Engineer: Which surface of the target, the toxin CcdB from Pseudomonadota, does this 64-residue minibinder cover?

Target: MEELSRFDVAEYNGVLMVTVESELLPPDPAVVVIPLLPNYPAVRHLNPELEHDGQHLVLATRLIAAVRRAGLRRVGTVADQGDLVTKAVDVLMAGV

Starting binder: SILEELREKIEKLIKKIKSPQKKAIAIFKLLAIEHEEEVSGDKEKIEKKYRKLLKFVKEVIKNQ

Predicted complex (target, then binder):
């Protein structure tokens, strides 16, 4: 199992993503992620701008997906901005 | 195997995608299919998904 915790930033082939699963979930080969993208349109609450590694990137929340864990490389965390991520997921899933 | 050949071809082409958004979309689709392949015995269904993704990636590259 890859060591990815909630709000970690993972990388695969130059694509950054944030893990958004609850840490209370049992181990699984898949993980739910949202990509972090440069120059993506920021939308208040739904697509927040996050800081990672000195860069401002946008959480592209509608691109959420379950992907395989194997091969993802942990490159950091945005846990200090976790409220923004949680709000984005709430807006997506609750429809508000 | 044919599935391995498709995966390798898709990965090579994804490296040529210039748009970060389209690259992320393609990568997420690839990783989702690979996960499904790990848990499914329906190789024909998986092959169809890889071929659909391959077509998408080729079109992205052609139009950039």
């Amino acid at each position: 199992m890859e060591e990815l915790s909630r709000f970690d930033v993972a990388e695969y082939n130059g694509v950054l993503m944030v893990t958004v699963e609850s840490e209370l979930l049992p181990p699984d080969p898949a993980v739910v992620v949202i990509p972090l993208l440069p120059n993506y349109p920021a939308v208040r609450h739904l697509n927040p701008e996050l800081e990672h590694d000195g860069q401002h990137l946008v959480l592209a929340t509608r691109l959420i997906a379950a992907v395989r864990r194997a091969g993802l490389r942990r490159v950091g965390t945005v846990a200090d901005q976790g409220d923004l991520v949680t709000k984005a997921v709430d807006v997506l899933m609750a429809g508000v | 195997s044919i599935l391995e050949e498709l995966r390798e071809k898709i990965e090579k082409l994804i490296k040529k995608i210039k748009s970060p958004q389209k690259k992320a979309i393609a990568i997420f689709k690839l990783l989702a299919i690979e996960h499904e392949e790990e848990v499914s015995g329906d190789k024909e269904k998986i092959e169809k998904k890889y071929r659909k993704l391959l077509k998408f990636v080729k079109e992205v590259i052609k139009n950039q």

Analyst: It covers a largely hydrophobic patch of strands and neighbouring loops, mainly with its second helix. All structures and binding changes here are computed, and none is confirmed by measurement. Each trial makes one or more swaps in the reference, meaning the best binder so far.

Engineer: Does F28Y strengthen binding?

Analyst: No, predicted binding gets much weaker. Binder Phe28 sits mid-helix against target Met17, Val33, Ile34, Pro35, Ala65 and Val67. Tyrosine adds a hydroxyl that this greasy site probably accommodates poorly, but the variant has no reliable modelled placement to show it.

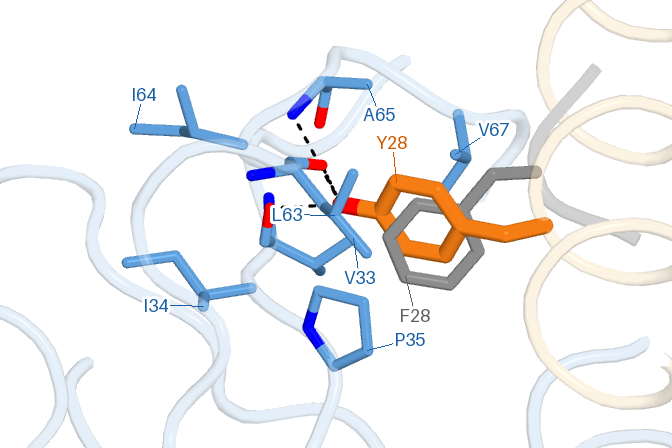
F28Y near target Val33, Pro35 and Ala65, with the old side chain gray, the new one orange and target residues blue. Dashes in these pictures mark polar contacts in a single prediction; some don't hold up in repeat predictions, and the text doesn't count them.

Engineer: Is the variant with P20F, I27M and F28W tighter or looser than the reference?

Analyst: Far looser, by prediction. In the reference, binder Pro20 meets target Pro38, and binder Ile27 meets target Tyr12, Asn13 and Val15. The variant cannot be placed with confidence. Tryptophan may be too bulky at position 28, but no swap is isolated.

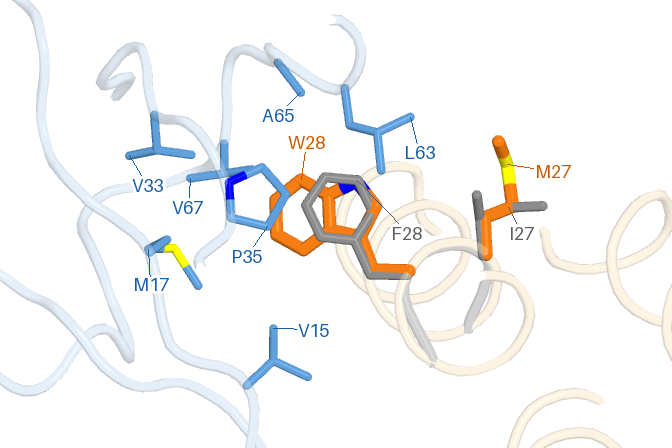
F28W and I27M near target Val15, Met17 and Pro35, with the old binder laid onto the new pose.

Engineer: I only have budget for improvements. Does H35F qualify?

Analyst: It doesn't; predicted binding goes down. Phenylalanine meets target Pro29, Ala30 and Arg68 just as binder His35 does, while binder Gln21 loses target Leu37. Histidine's polarity may suit this edge of the patch better.

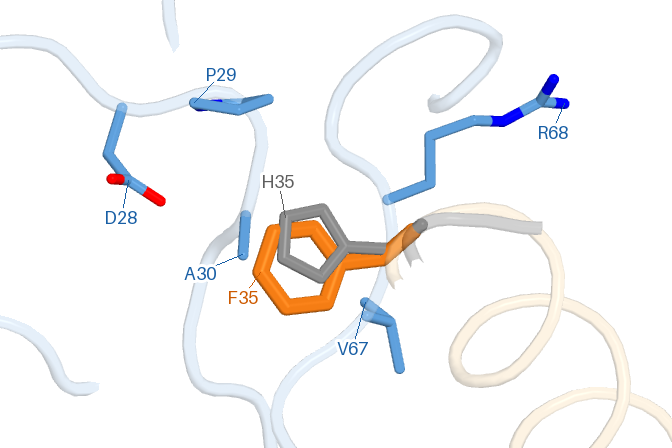
H35F beside target Pro29, Ala30 and Arg68.

Engineer: What does L31M do to binding?

Analyst: It weakens modelled binding. Binder Leu31 lies against target Tyr12, Val67 and Arg68, with a backbone-to-backbone hydrogen bond to that arginine. Methionine reaches target Met17 and Leu72 but gives up Arg68, bond included. Contacts shift elsewhere too, and the gains apparently fail to cover the losses.

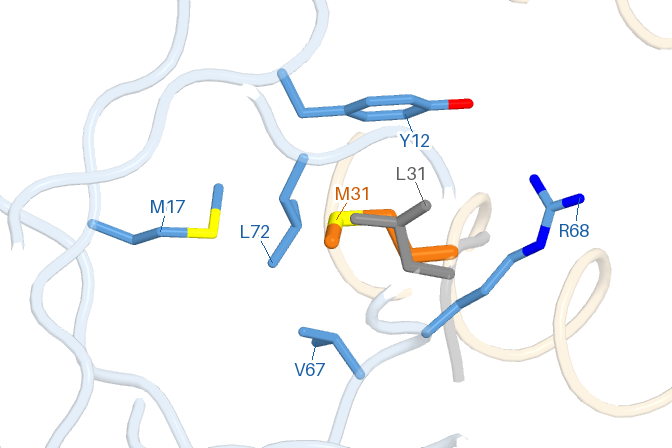
L31M among target Tyr12, Met17, Val67, Arg68 and Leu72.

Engineer: Is combining E11K, A32V and H35P bad news?

Analyst: Neither good nor bad; predicted binding is about level, so the reference stays. Binder Lys11, on the first helix, lacks glutamate's hydrogen bond to target Tyr12. Binder Val32 gains target Ala65, and binder Pro35 trades histidine's partners for target Val67. These effects may cancel.

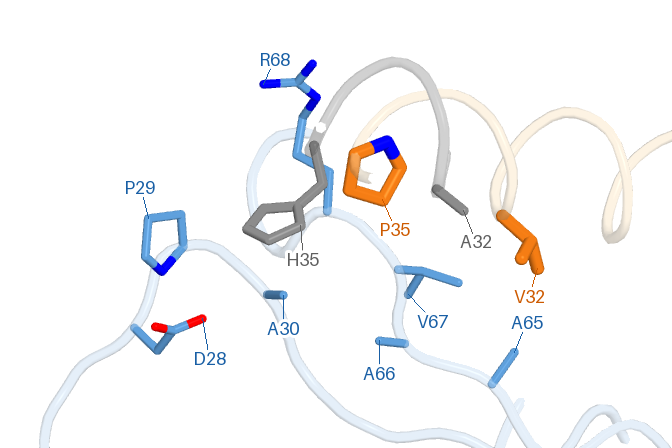
H35P and A32V near target Ala30, Ala65 and Val67.

Engineer: Does L31F strengthen binding?

Analyst: No, it is predicted to get weaker. The ring keeps leucine's neighbours and adds target Leu72, but the backbone hydrogen bond to target Arg68 disappears. As with methionine, a larger side chain may push the backbones apart.

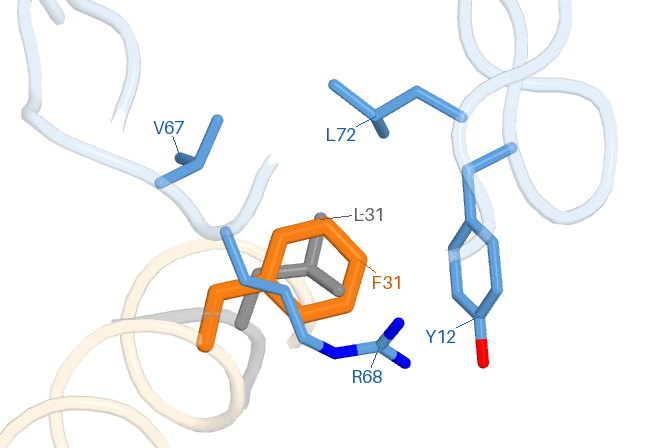
L31F among target Tyr12, Val67, Arg68 and Leu72.

Engineer: Is the H35R variant tighter or looser?

Analyst: Looser, as computed. Arginine keeps histidine's partners and adds a salt bridge to target Asp28, while binder Leu31 loses its backbone bond to target Arg68. A salt bridge competing with water may be worth too little to compensate.

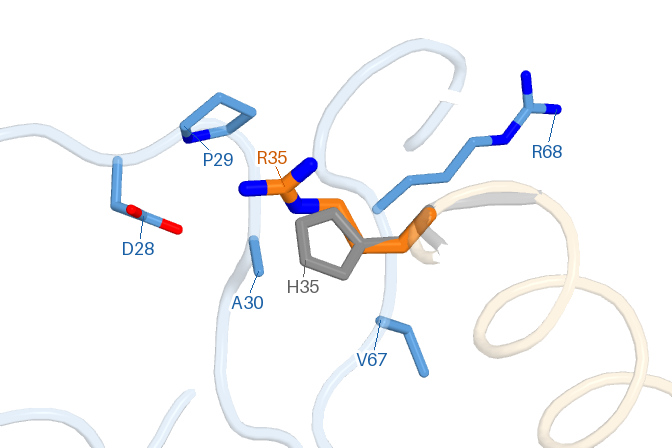
H35R beside target Asp28, Pro29, Ala30 and Arg68.

Engineer: Does F28L earn a place in my budget?

Analyst: It does; predicted binding goes up, and this becomes the reference. Leucine keeps target Met17, Pro35 and Ala65 while giving up Val33, Ile34 and Val67. The contacts alone don't explain the gain, though a smaller hydrophobic residue may let this version of the helix settle more comfortably.

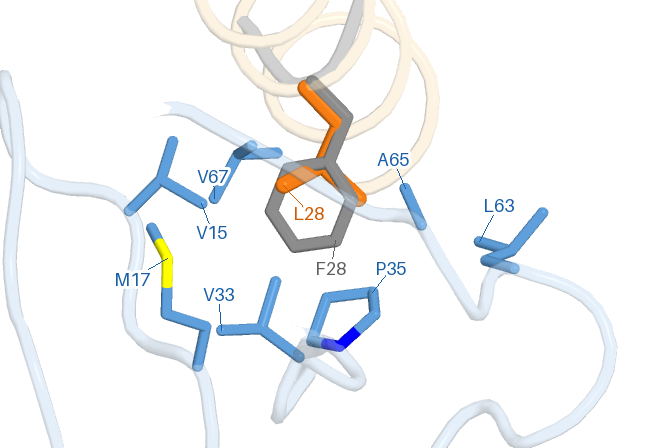
F28L among target Met17, Val33, Pro35 and Ala65.

Engineer: What does I25M do?

Analyst: Nothing notable; modelled binding holds steady, and the swap is not kept. At binder position 25, isoleucine and methionine both rest on target Leu63, so they seem to do the same hydrophobic job here.

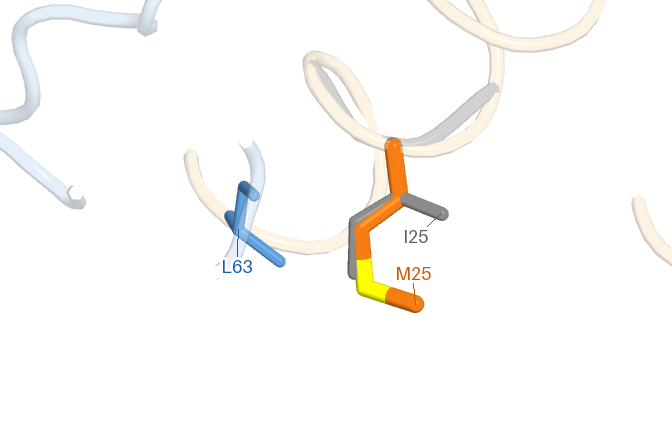
I25M beside target Leu63.

Engineer: Is Q21M bad news for binding?

Analyst: No, the prediction is good news, and Met21 joins Leu28 in the reference. Like glutamine, it lies against target Leu37 and Tyr40, but a nonpolar side chain plausibly suits them better. Farther along, binder Glu38 gains a salt bridge to target Arg68, and binder Val39 meets target Pro29.

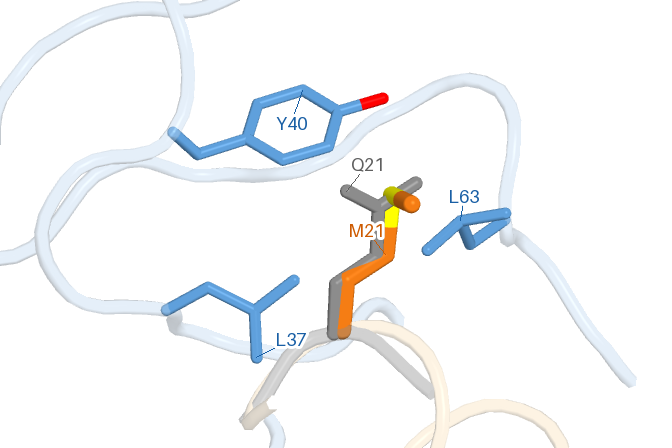
Q21M near target Leu37, Tyr40 and Leu63.

Engineer: Do E11K, A24G and L28F together strengthen binding?

Analyst: Yes, predicted binding strengthens, and all three carry forward. Binder Lys11 loses the hydrogen bond to target Tyr12, and binder Gly24, like alanine, only grazes the surface. The restored Phe28 keeps leucine's partners and adds target Val33 and Leu63. Binder Ile25 gains target Leu37 and Tyr40, and binder Leu31 gains target Met17, although some contacts near the start of the helix go. Removing alanine's methyl may let the helix reseat around the ring, but no single swap can take the credit.

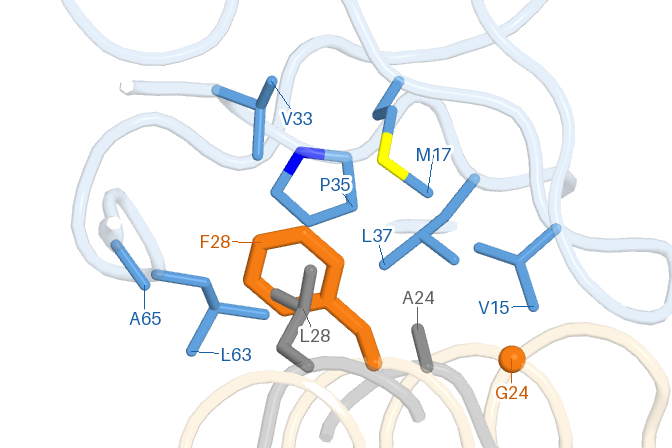
L28F and A24G near target Val15, Met17, Val33, Pro35 and Leu63.

Engineer: With I25M, I27V and A32R, is the binder tighter or looser?

Analyst: Much looser, by prediction. Binder Ile25 nestles against target Leu37, Tyr40 and Leu63, whereas methionine only brushes the first two. Binder Val27 keeps target Tyr12 and Val15 and adds Asn13, and binder Arg32 meets target Ala65. Lost packing at position 25 is a plausible cause, though the other swaps may contribute.

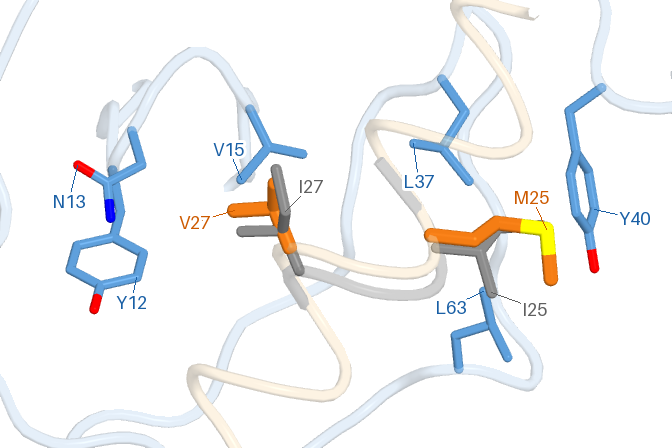
I27V and I25M near target Tyr12, Val15, Leu37 and Tyr40.

Engineer: Does the set P20L, I25K and I27V qualify for the budget?

Analyst: It doesn't; computed binding drops sharply. Binder Leu20 meets target Pro38 more fully than proline does, and binder Val27 keeps isoleucine's partners. Binder Lys25 retains target Leu63 but loses Leu37 and Tyr40. A charge probably suits that hydrophobic spot poorly, but this trial and the previous one share I27V, so the shorter side chain may also cost something.

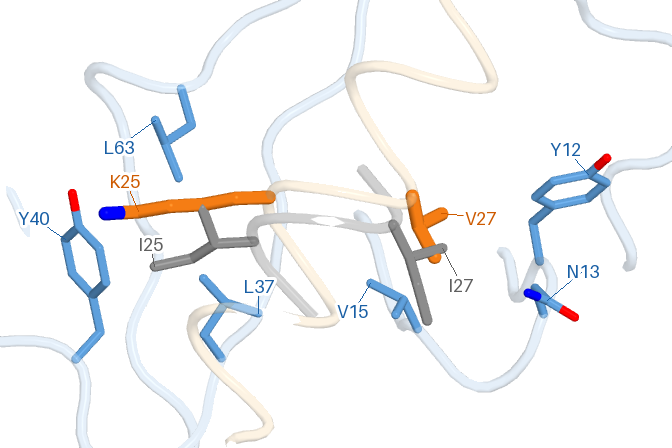
I27V and I25K near target Tyr12, Val15, Tyr40 and Leu63.

Engineer: What does H35P do on its own?

Analyst: It weakens predicted binding. In this reference, binder His35 touches target Ala30, Ala66 and Val67, while proline touches Val67 and Arg68. Proline also lacks the backbone hydrogen that a helix uses for bonding, so it may distort this stretch.

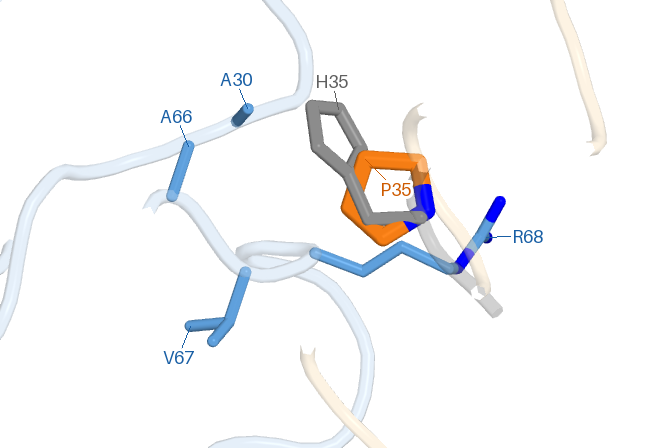
H35P beside target Ala30, Ala66, Val67 and Arg68.

Engineer: Is H35G bad news?

Analyst: Yes, binding is expected to fall. Glycine gives up histidine's contacts and only skims target Arg68. Having no side chain, it probably leaves this edge uncovered, and it may loosen the helix.

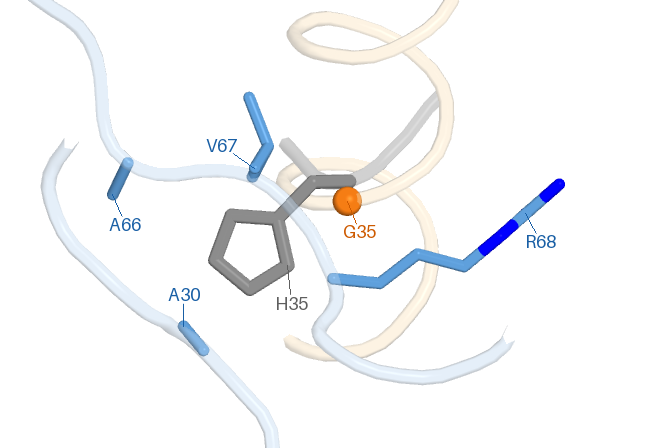
H35G beside target Ala30, Ala66, Val67 and Arg68.

Engineer: Do M21L, F28A and L31Y strengthen binding?

Analyst: No, predicted binding gets far weaker. In the reference, binder Met21 covers target Tyr40, while binder Phe28 and Leu31 share target Met17 at the centre. The variant has no trustworthy placement, so its contacts are unknown. Alanine would plausibly leave a hollow and tyrosine could crowd its site, but their effects can't be separated.

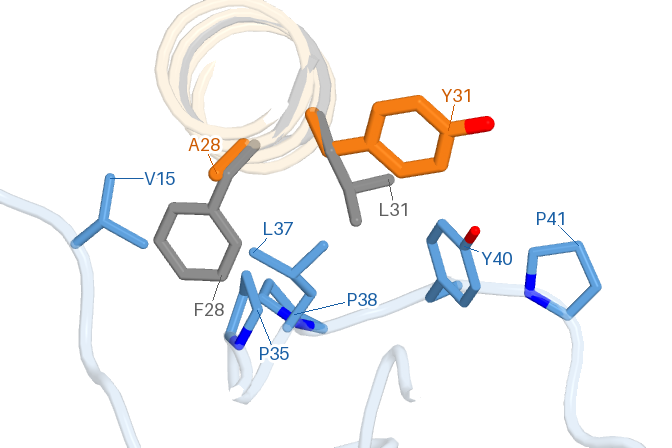
F28A and L31Y with target Val15, Pro35, Leu37 and Tyr40, the old binder laid onto the new pose.

Engineer: Does E38D make the budget?

Analyst: It doesn't; modelled binding is flat, so binder Glu38 stays. The shorter aspartate keeps the salt bridge to target Arg68 but no longer lies against it, which suggests that the extra packing matters little.

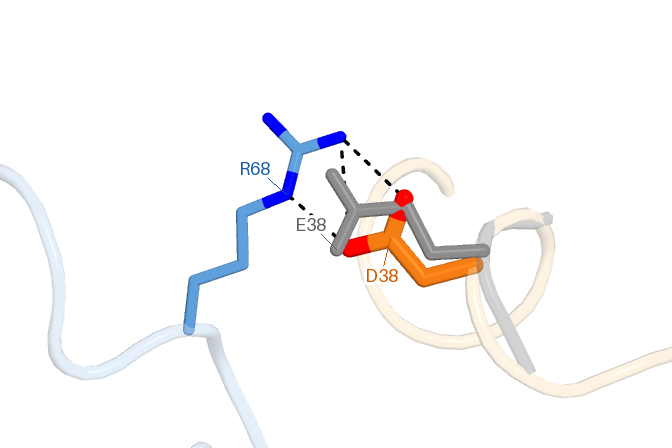
E38D beside target Arg68.

Engineer: What does F28L do in the present reference?

Analyst: It greatly weakens predicted binding. Leucine holds target Met17 and Pro35 but loses Val33, Leu63 and Ala65, and binder Leu31 slips off target Met17. The same swap helps the starting design, so its effect depends on the rest of the binder. Perhaps the helix with Gly24 sits where only the larger ring fills the site, although Lys11 and Met21 also differ.

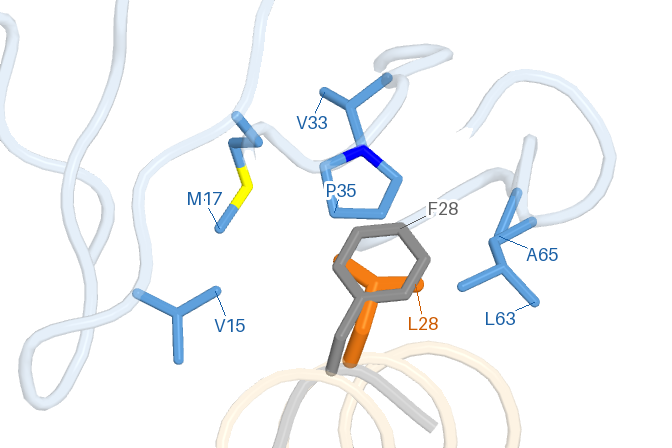
F28L among target Met17, Val33, Pro35, Leu63 and Ala65.

Engineer: Which design is best overall?

Analyst: The one carrying E11K, Q21M and A24G, with Phe28 restored. It is predicted to bind far better than the start, and its modelled interface is confident.

Final binder: SILEELREKIKKLIKKIKSPMKKGIAIFKLLAIEHEEEVSGDKEKIEKKYRKLLKFVKEVIKNQ

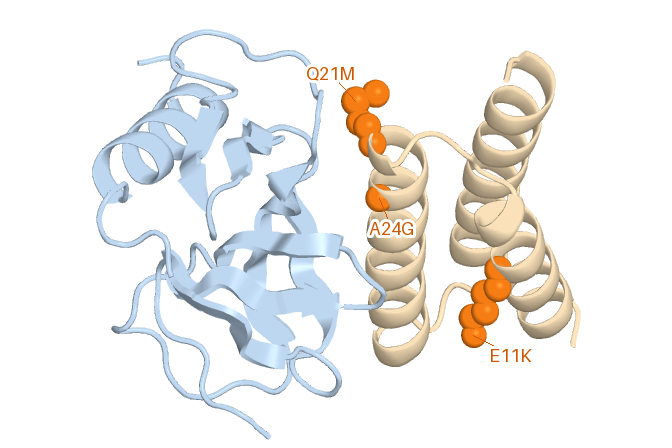
The final complex, with the target pale blue, the binder pale orange and side chains that differ from the start as orange spheres.

Engineer: So what does this target want from a binder?

Analyst: The predictions favor a closely fitted hydrophobic helix face. At its centre, binder Phe28 covers target Met17, Val33, Pro35, Leu63 and Ala65. It beats leucine when accompanied by Lys11, Met21 and Gly24, so size here should be chosen together with the other positions. On one side, they favor nonpolar Met21 and Ile25 over target Tyr40 and its neighbouring leucines. On the other, binder Ile27 and Leu31 flank target Tyr12, with leucine preferred to methionine or phenylalanine at 31. At the rim, binder His35 beats every single swap tried, and either acidic residue at binder position 38 pairs with target Arg68.

The predictions argue against tyrosine at 28 and, less certainly because those swaps come in groups, against tryptophan or alanine there, lysine at 25 and valine at 27. They also caution against adding a contact at the expense of the fit around it.